Scientist: The target is a short-chain dehydrogenase/reductase (SDR) from core chlorophytes.

Target sequence: MQLRKRCTLQVAWLHFEQRVKVNLTAAFLLTEVLAPLMPPGDASVIHISSTRALQSEPNSEGYGAAKAGLVGLTHAQAASLAGVARVNCVCPGWIDTSGDAASLRPEDHAWHWTGSVGRPEDVAEIVAFLADGARSRFITGQQFVVDGGVSRRMTYPE

Starting minibinder: MSSSPFFQLEREPGGRVILVIAGDGPLPSLDEPPDVDAYLNGESPEPPPPVEPDPDDSEEVREIYRRANAAALEQFRAMRELRALDRL

Backbone model:
Amino acid sequence: MQLRKRCTLQVAWLHFEQRVKVNLTAAFLLTEVLAPLMPPGDASVIHISSTRALQSEPNSEGYGAAKAGLVGLTHAQAASLAGVARVNCVCPGWIDTSGDAASLRPEDHAWHWTGSVGRPEDVAEIVAFLADGARSRFITGQQFVVDGGVSRRMTYPE
Amino acid sequence: MSSSPFFQLEREPGGRVILVIAGDGPLPSLDEPPDVDAYLNGESPEPPPPVEPDPDDSEEVREIYRRANAAALEQFRAMRELRALDRL
């Protein structure tokens, strides 16, 4: 067991509040403010959540709560914007945004049942699909996990 | 498509509106991916540039953009506070 540095209650509380503000409250507020630009029709709202809505590591309560909260916000907004916009969320797993393939090891790729760590285009393609009413008109209120199967993997203690 | 580190907005002819919201900072867009490494590492000290309306948009639409840009600015300020807290 690894001992972790303790935080004061005030620091932990403020960190939690700011994480929720950045990752959840802002998504609600931006949608509310921009909704008047959405005439009845083929509007599409896509929230970028995370597999951290479903899986956690220590000391991530604010992040996990905010990302899971986006799943709930998604279907609540889908209901409120019925007839105006479809609302969906994407939950990416590990996406390599470094631009440096040498930073990844073969076992990092092999951890993914699809054969590799995710790339930015793996997220962009699902976003484009959900944005396209001709392709996704019957899809709203849903979450889409894009993680190469990692969150479905059973993990055992060593 | 109008974009910022926190959201991407596209308004198409015929009324189609696409809004993508990424609170962690930008994910690559289909057109012009942002510099995610600088952003994730807290090396983006400046607020996001405002998302601009079309030149001939009405005053009502321009006000909506101003409100959206103000919301994005508040999100940026909250992220800066998080970075400061993470350094404690």

Colleague: The structures here are modeled rather than measured, so every effect on binding is a prediction.

Scientist: The first round combines p.Val61Thr, p.Met79Arg and p.Glu81Arg in the binder. What is the impact on binding strength?

Colleague: Predicted binding strength falls sharply, and the starting design stays. In the binder's second helix, Val61 rests against target Leu37, Met79 covers target Val22, and Glu81 hydrogen-bonds to target Gln18. The variant has no reliable placement. Putting polar or charged groups against hydrophobic residues may be costly, but the three effects can't be separated.

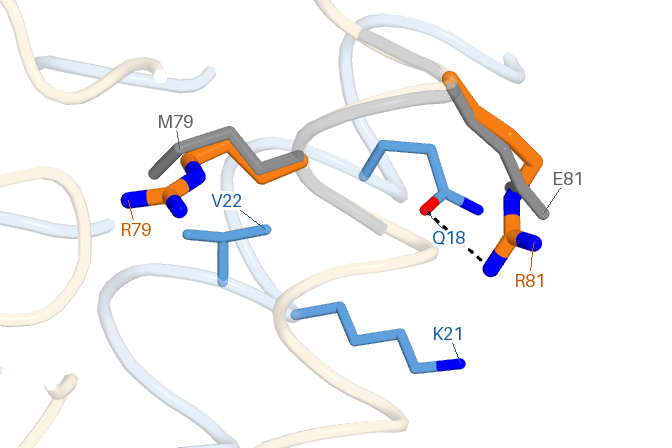
Binder p.Met79Arg and p.Glu81Arg with target Gln18, Lys21 and Val22, showing old side chains in gray, new ones in orange and target residues in blue. Only one of the repeated predictions is pictured each time, with dashes for its possible hydrogen bonds; the discussion ignores those that don't recur across predictions.

Scientist: What does p.Val17Leu do to affinity?

Colleague: It raises predicted affinity, giving a new best design so far. Position 17 lies in the binder's second strand, which pairs with a target strand. Valine touches target Met38 and Pro39, with backbone hydrogen bonding to Ser44. Leucine reaches target Leu37, Met38 and Ala43 and adds backbone bonding to Asp42, so its extra length may help seat the strand.

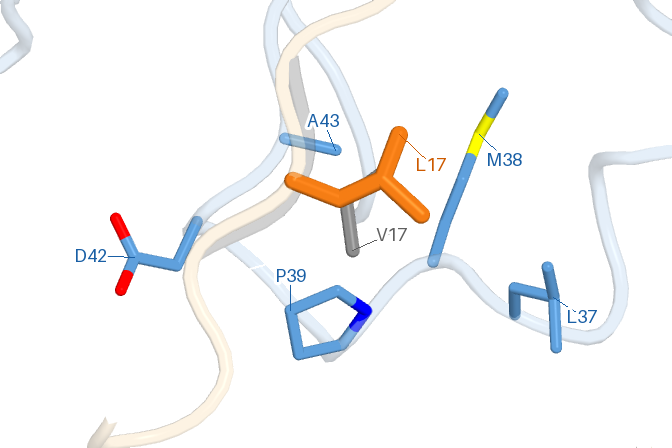
Binder p.Val17Leu with target Leu37, Met38, Pro39, Asp42 and Ala43.

Scientist: Is p.Ala72Leu a gain, a loss or neutral?

Colleague: A predicted gain, and it is carried forward. Ala72, in the binder's second helix, only grazes target Leu30. Leucine packs against it, plausibly burying more hydrophobic surface.

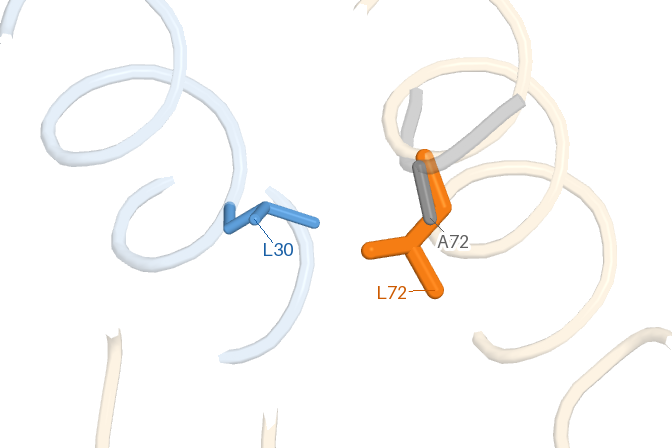
Binder p.Ala72Leu with target Leu30.

Scientist: How does p.Ala71Leu, next door, affect binding strength?

Colleague: Predicted strength is about the same, so it isn't kept. Alanine touches target Leu30, while leucine also reaches Leu29 and Val33. Binder Leu88 meanwhile leaves target Val11. Wider contact alone doesn't guarantee a benefit.

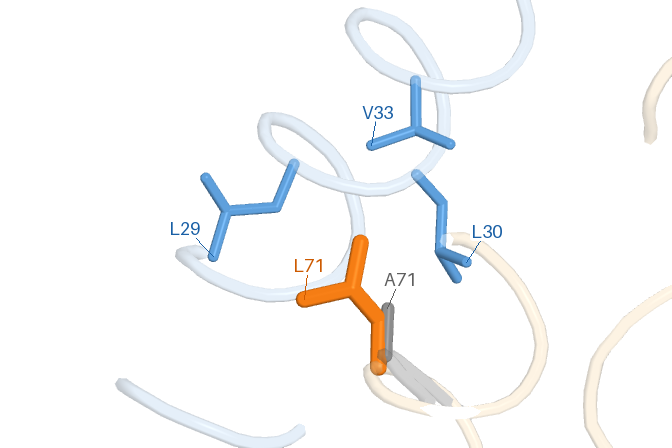
Binder p.Ala71Leu with target Leu29, Leu30 and Val33.

Scientist: What do p.Leu17Pro and p.Ile21Ala do to affinity?

Colleague: They lower predicted affinity greatly and are dropped. Both sit in the binder's pairing strand. Proline, which lacks a backbone NH, loses the hydrogen bonds to target Asp42 and Ser44, along with the Leu37 contact. Ala21 keeps its backbone bonds but no longer reaches target Leu30. Either change could be responsible.

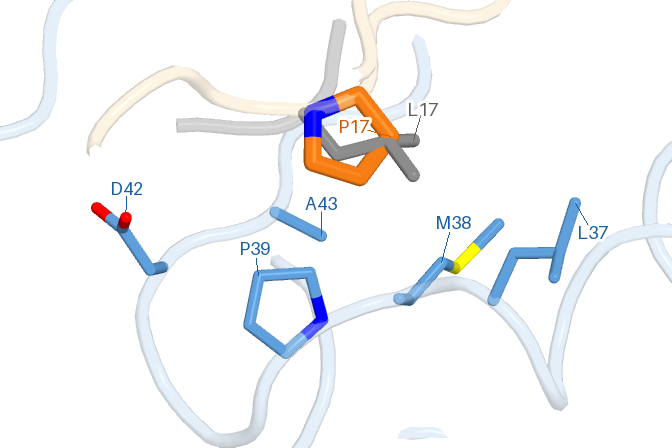
Binder p.Leu17Pro with target Leu37, Met38, Pro39, Asp42 and Ala43.

Scientist: How would you label p.Asp24Tyr with p.Ile64Trp?

Colleague: A large predicted loss, so neither stays. Asp24, in a binder loop, forms a salt bridge with target Arg19 and hydrogen bonds with Asn23. Ile64, in the second helix, fits against target Leu34, Pro36 and Leu37. The variant finds no convincing position. Tyrosine removes the charge and tryptophan may be too bulky, but neither is tested alone.

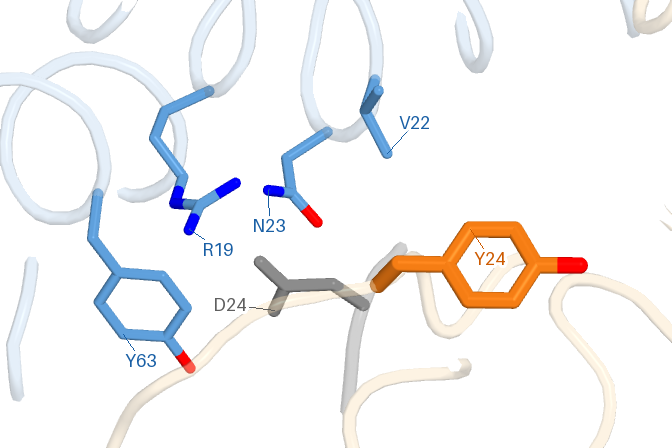
Binder p.Asp24Tyr with target Arg19, Val22, Asn23 and Tyr63.

Scientist: What is the impact of p.Glu81Arg by itself?

Colleague: Predicted binding strength is essentially unaffected, and glutamate stays. Both side chains lie against target Gln18, so in this design the contact seems to tolerate either charge.

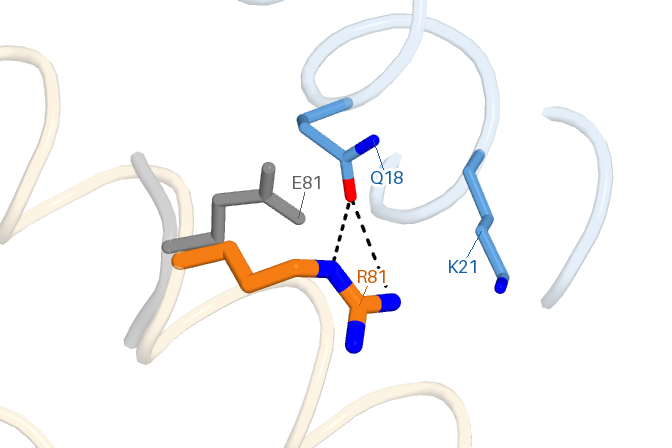
Binder p.Glu81Arg with target Gln18 and Lys21.

Scientist: What happens to affinity with p.Leu17Ser, p.Ile64Val and p.Leu82Ile?

Colleague: Predicted affinity drops, and the best design so far stands. Ser17 preserves the strand pairing but loses target Leu37 and Pro39. In the binder's second helix, Val64 trades target Pro36 for Val33, and Ile82 loses target His15. Poorer hydrophobic coverage is a plausible cause, though no single substitution can be blamed.

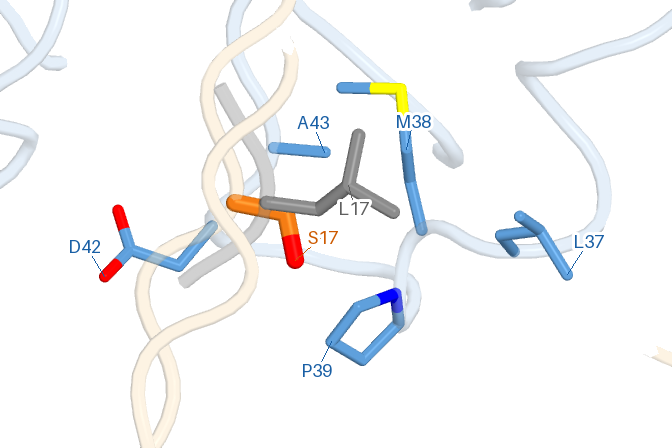
Binder p.Leu17Ser with target Leu37, Met38, Pro39, Asp42 and Ala43.

Scientist: Is p.Leu85His a gain, a loss or neutral?

Colleague: A large predicted loss, and leucine stays. Near the end of the binder's second helix, Leu85 packs against target Leu14 and His15. With histidine, the binder can't be placed with confidence. That one substitution does this suggests the patch needs a hydrophobic partner and accommodates a polar ring poorly.

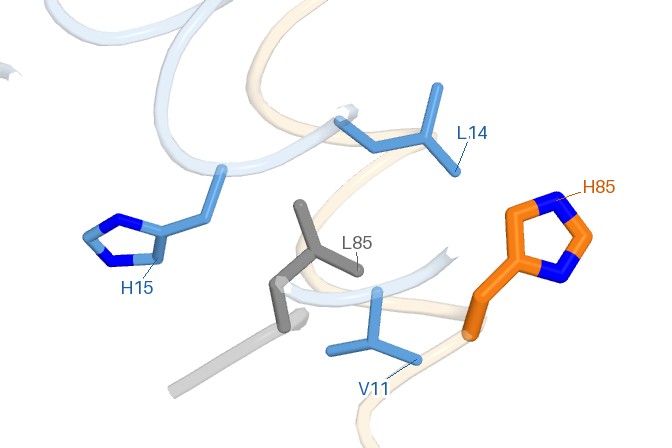
Binder p.Leu85His, laid onto the earlier design's pose, with target Val11, Leu14 and His15.

Scientist: How does binding strength respond to p.Val51Ile together with p.Ala71Leu?

Colleague: It is predicted to increase, and the pair joins the best design so far. Leu71 again extends from target Leu30 to Leu29 and Val33. Binder position 51 is in a loop, with no lasting target contact as either residue. Since p.Ala71Leu alone was neutral, Ile51 or the combination seems to matter, but the contacts don't show how.

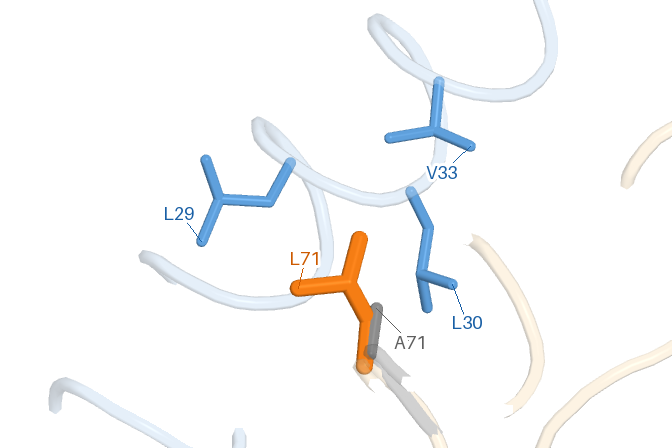
Binder p.Ala71Leu with target Leu29, Leu30 and Val33.

Scientist: What do p.Arg11Trp, p.Ile21Leu and p.Ala78Tyr do to affinity?

Colleague: They lower it steeply in the predictions, and none is kept. Trp11, in the binder's first strand, packs against target Leu37, which arginine only brushed. Leu21 retains isoleucine's contacts, and Tyr78, in the second helix, spreads from target Lys21 to Gln18 and Val22. However, binder Phe7 leaves target Leu34, and binder Glu74 loses its salt bridge to target Lys21. The added bulk may disturb neighboring contacts.

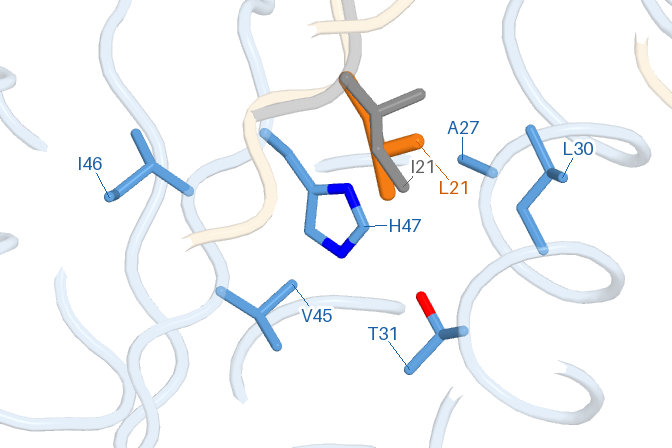
Binder p.Ile21Leu with target Ala27, Leu30, Thr31, Val45, Ile46 and His47.

Scientist: How would you label p.Arg62Lys?

Colleague: Neutral in the predictions, and it isn't adopted. This position in the binder's second helix keeps its positive charge, and neither side chain steadily touches the target.

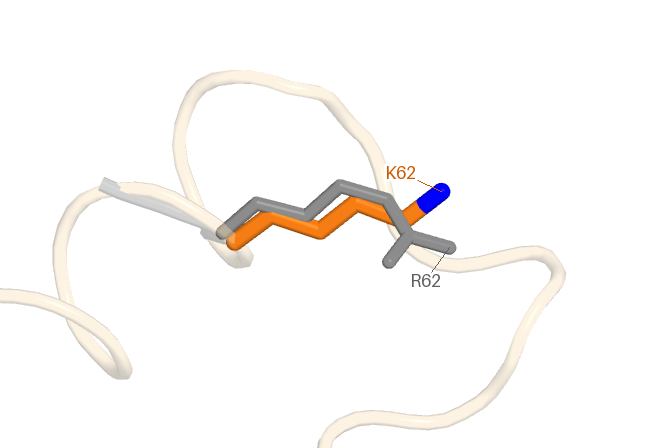
Binder p.Arg62Lys, with no target residue close enough to draw.

Scientist: What is the impact of p.Glu10Gln?

Colleague: Predicted binding strength hardly changes, so glutamate stays. Position 10, in the binder's first strand, has no regular target partner with or without its charge. The salt bridge from binder Glu74 to target Lys21 disappears at no evident cost.

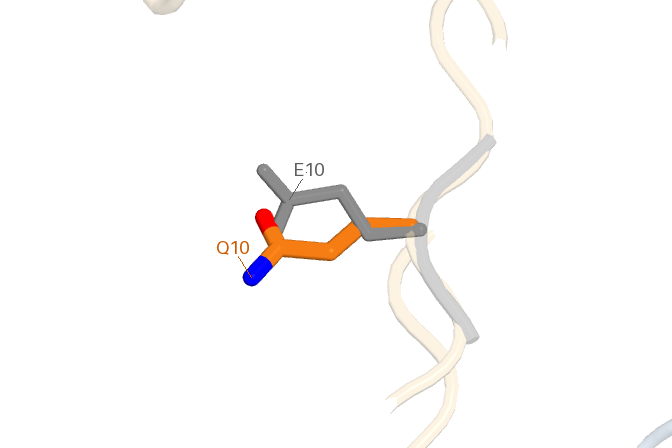
Binder p.Glu10Gln, with no target residue close enough to draw.

Scientist: What do p.Ala22Ser, p.Ile64Thr and p.Leu82Glu do to affinity?

Colleague: Predicted affinity falls a long way, and all are discarded. Binder Ala22, just past the pairing strand, touches target Ile48. Ile64 covers the target's patch around Leu34, and Leu82 lies against target His15, Gln18, Arg19 and Val22. The variant has no dependable binding position, perhaps because three nonpolar contacts turn polar at once.

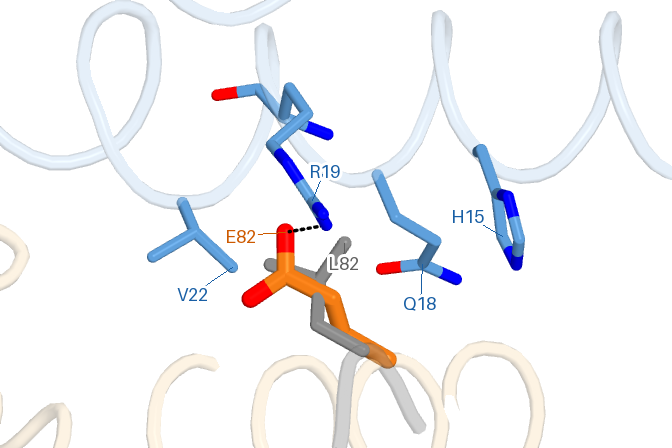
Binder p.Leu82Glu with target His15, Gln18, Arg19 and Val22.

Scientist: Are p.Gly15Arg, p.Leu19Val and p.Asp86Glu together a gain, a loss or neutral?

Colleague: Neutral, as modeled, and they aren't carried forward. In the binder's pairing strand, Arg15 only skims target Pro39 and Asp42, as glycine did. Val19 retains leucine's packing on target Leu34 and Val45 and its backbone bonds. Glu86, in the second helix, keeps aspartate's links to target His15 and Arg19 and adds Met1. The main interactions survive, which may explain the steady result.

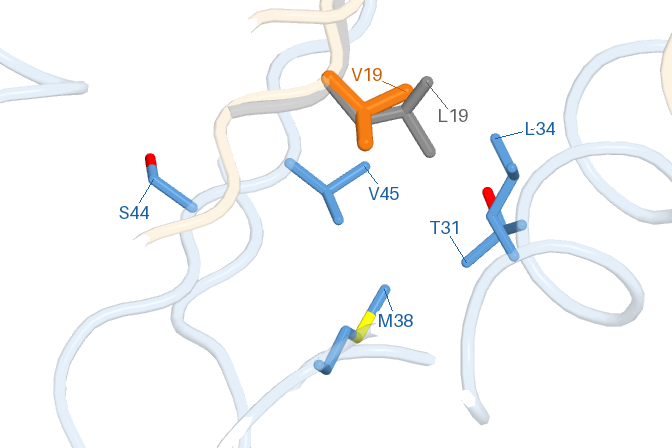
Binder p.Leu19Val with target Thr31, Leu34, Met38, Ser44 and Val45.

Scientist: How do p.Glu10Gln, p.Arg67Lys and p.Phe76Tyr affect binding strength?

Colleague: Predicted strength increases, and all three enter the best design so far. In the binder's second helix, Lys67 lies against target Val33 just as arginine did. Positions 10 and 76 make no sustained target contact before or after. Elsewhere, binder Asp24 gains target Tyr63 and binder Pro28 gains target Ile48, while binder Leu72 loses target Leu30. These shifts don't clearly explain the improvement, and no one substitution earns the credit.

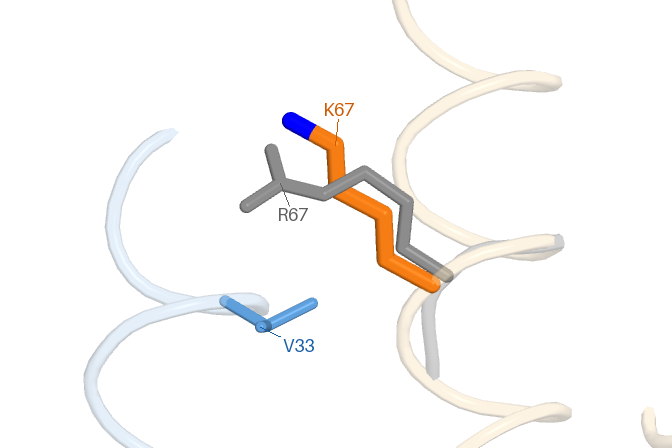
Binder p.Arg67Lys with target Val33.

Scientist: What does p.Leu17Ile do to affinity?

Colleague: It lowers predicted affinity, so leucine stays. Isoleucine still touches target Leu37 and Met38, but loses the backbone bond to Asp42. Binder Arg16 also comes close to the like-charged target Arg86. Isoleucine branches next to the backbone, as the original valine does, and both lack that Asp42 bond, so leucine's shape may suit the pairing better.

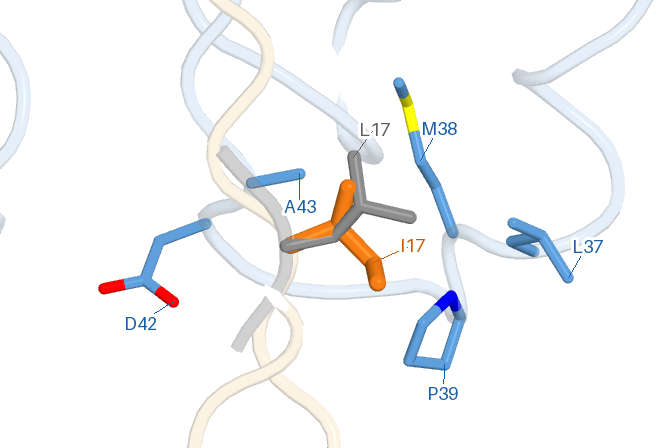
Binder p.Leu17Ile with target Leu37, Met38, Pro39, Asp42 and Ala43.

Scientist: How would you label p.Glu81Arg on the current design?

Colleague: A large predicted loss, and it isn't kept. Arginine lies against target Gln18 as glutamate does, so the local contact doesn't explain it. Farther off, binder Ala22 loses a backbone hydrogen bond to target Lys67, and binder Asp24 shifts from target Val22 and Asn23 toward Lys67. This substitution was neutral earlier, so its effect apparently depends on the surrounding design.

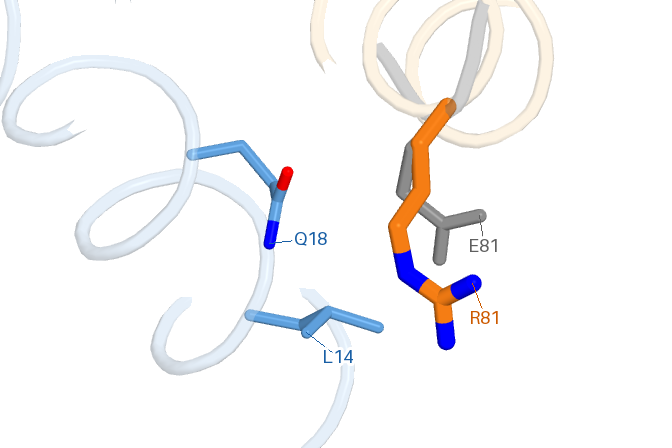
Binder p.Glu81Arg with target Leu14 and Gln18.

Scientist: Which design is best overall?

Colleague: The one carrying p.Glu10Gln, p.Val17Leu, p.Val51Ile, p.Arg67Lys, p.Ala71Leu, p.Ala72Leu and p.Phe76Tyr. It is predicted to bind far better than the starting design, with a confidently modeled interface.

Final sequence: MSSSPFFQLQREPGGRLILVIAGDGPLPSLDEPPDVDAYLNGESPEPPPPIEPDPDDSEEVREIYRKANALLLEQYRAMRELRALDRL

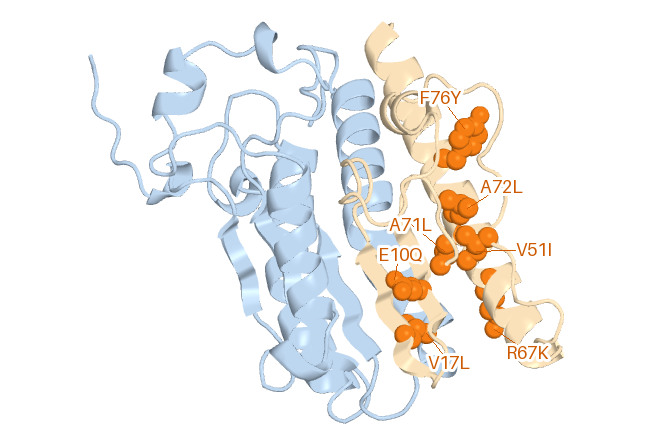
The whole final complex, with the target pale blue, the binder pale orange and side chains that differ from the start as orange spheres.

Scientist: So what does this target want from a binder?

Colleague: The predictions favor a strand and a helix working together. Binder residues 17 to 21 pair through their backbone with target Asp42, Ser44, Ile46 and Ile48. Leucine is the preferred residue tried at 17, while Leu19 and Ile21 supply hydrophobic packing. Just beyond, binder Asp24 offers a negative charge to target Arg19 and hydrogen bonds to Asn23.

Along the binder's helix, the predictions favor nonpolar side chains: Val61, Ile64 and Leu71 against the target surface from Leu29 to Leu37, Met79 against Val22, and Leu82 and Leu85 around His15. Leucine also helps at binder position 72, although its contact doesn't persist.

They disfavor isoleucine at binder position 17, histidine at 85 and, in the final design, arginine at 81. With less certainty, because those substitutions come in groups, they also argue against proline in the pairing strand, polar residues at hydrophobic contacts, and large aromatic rings added to an already packed interface.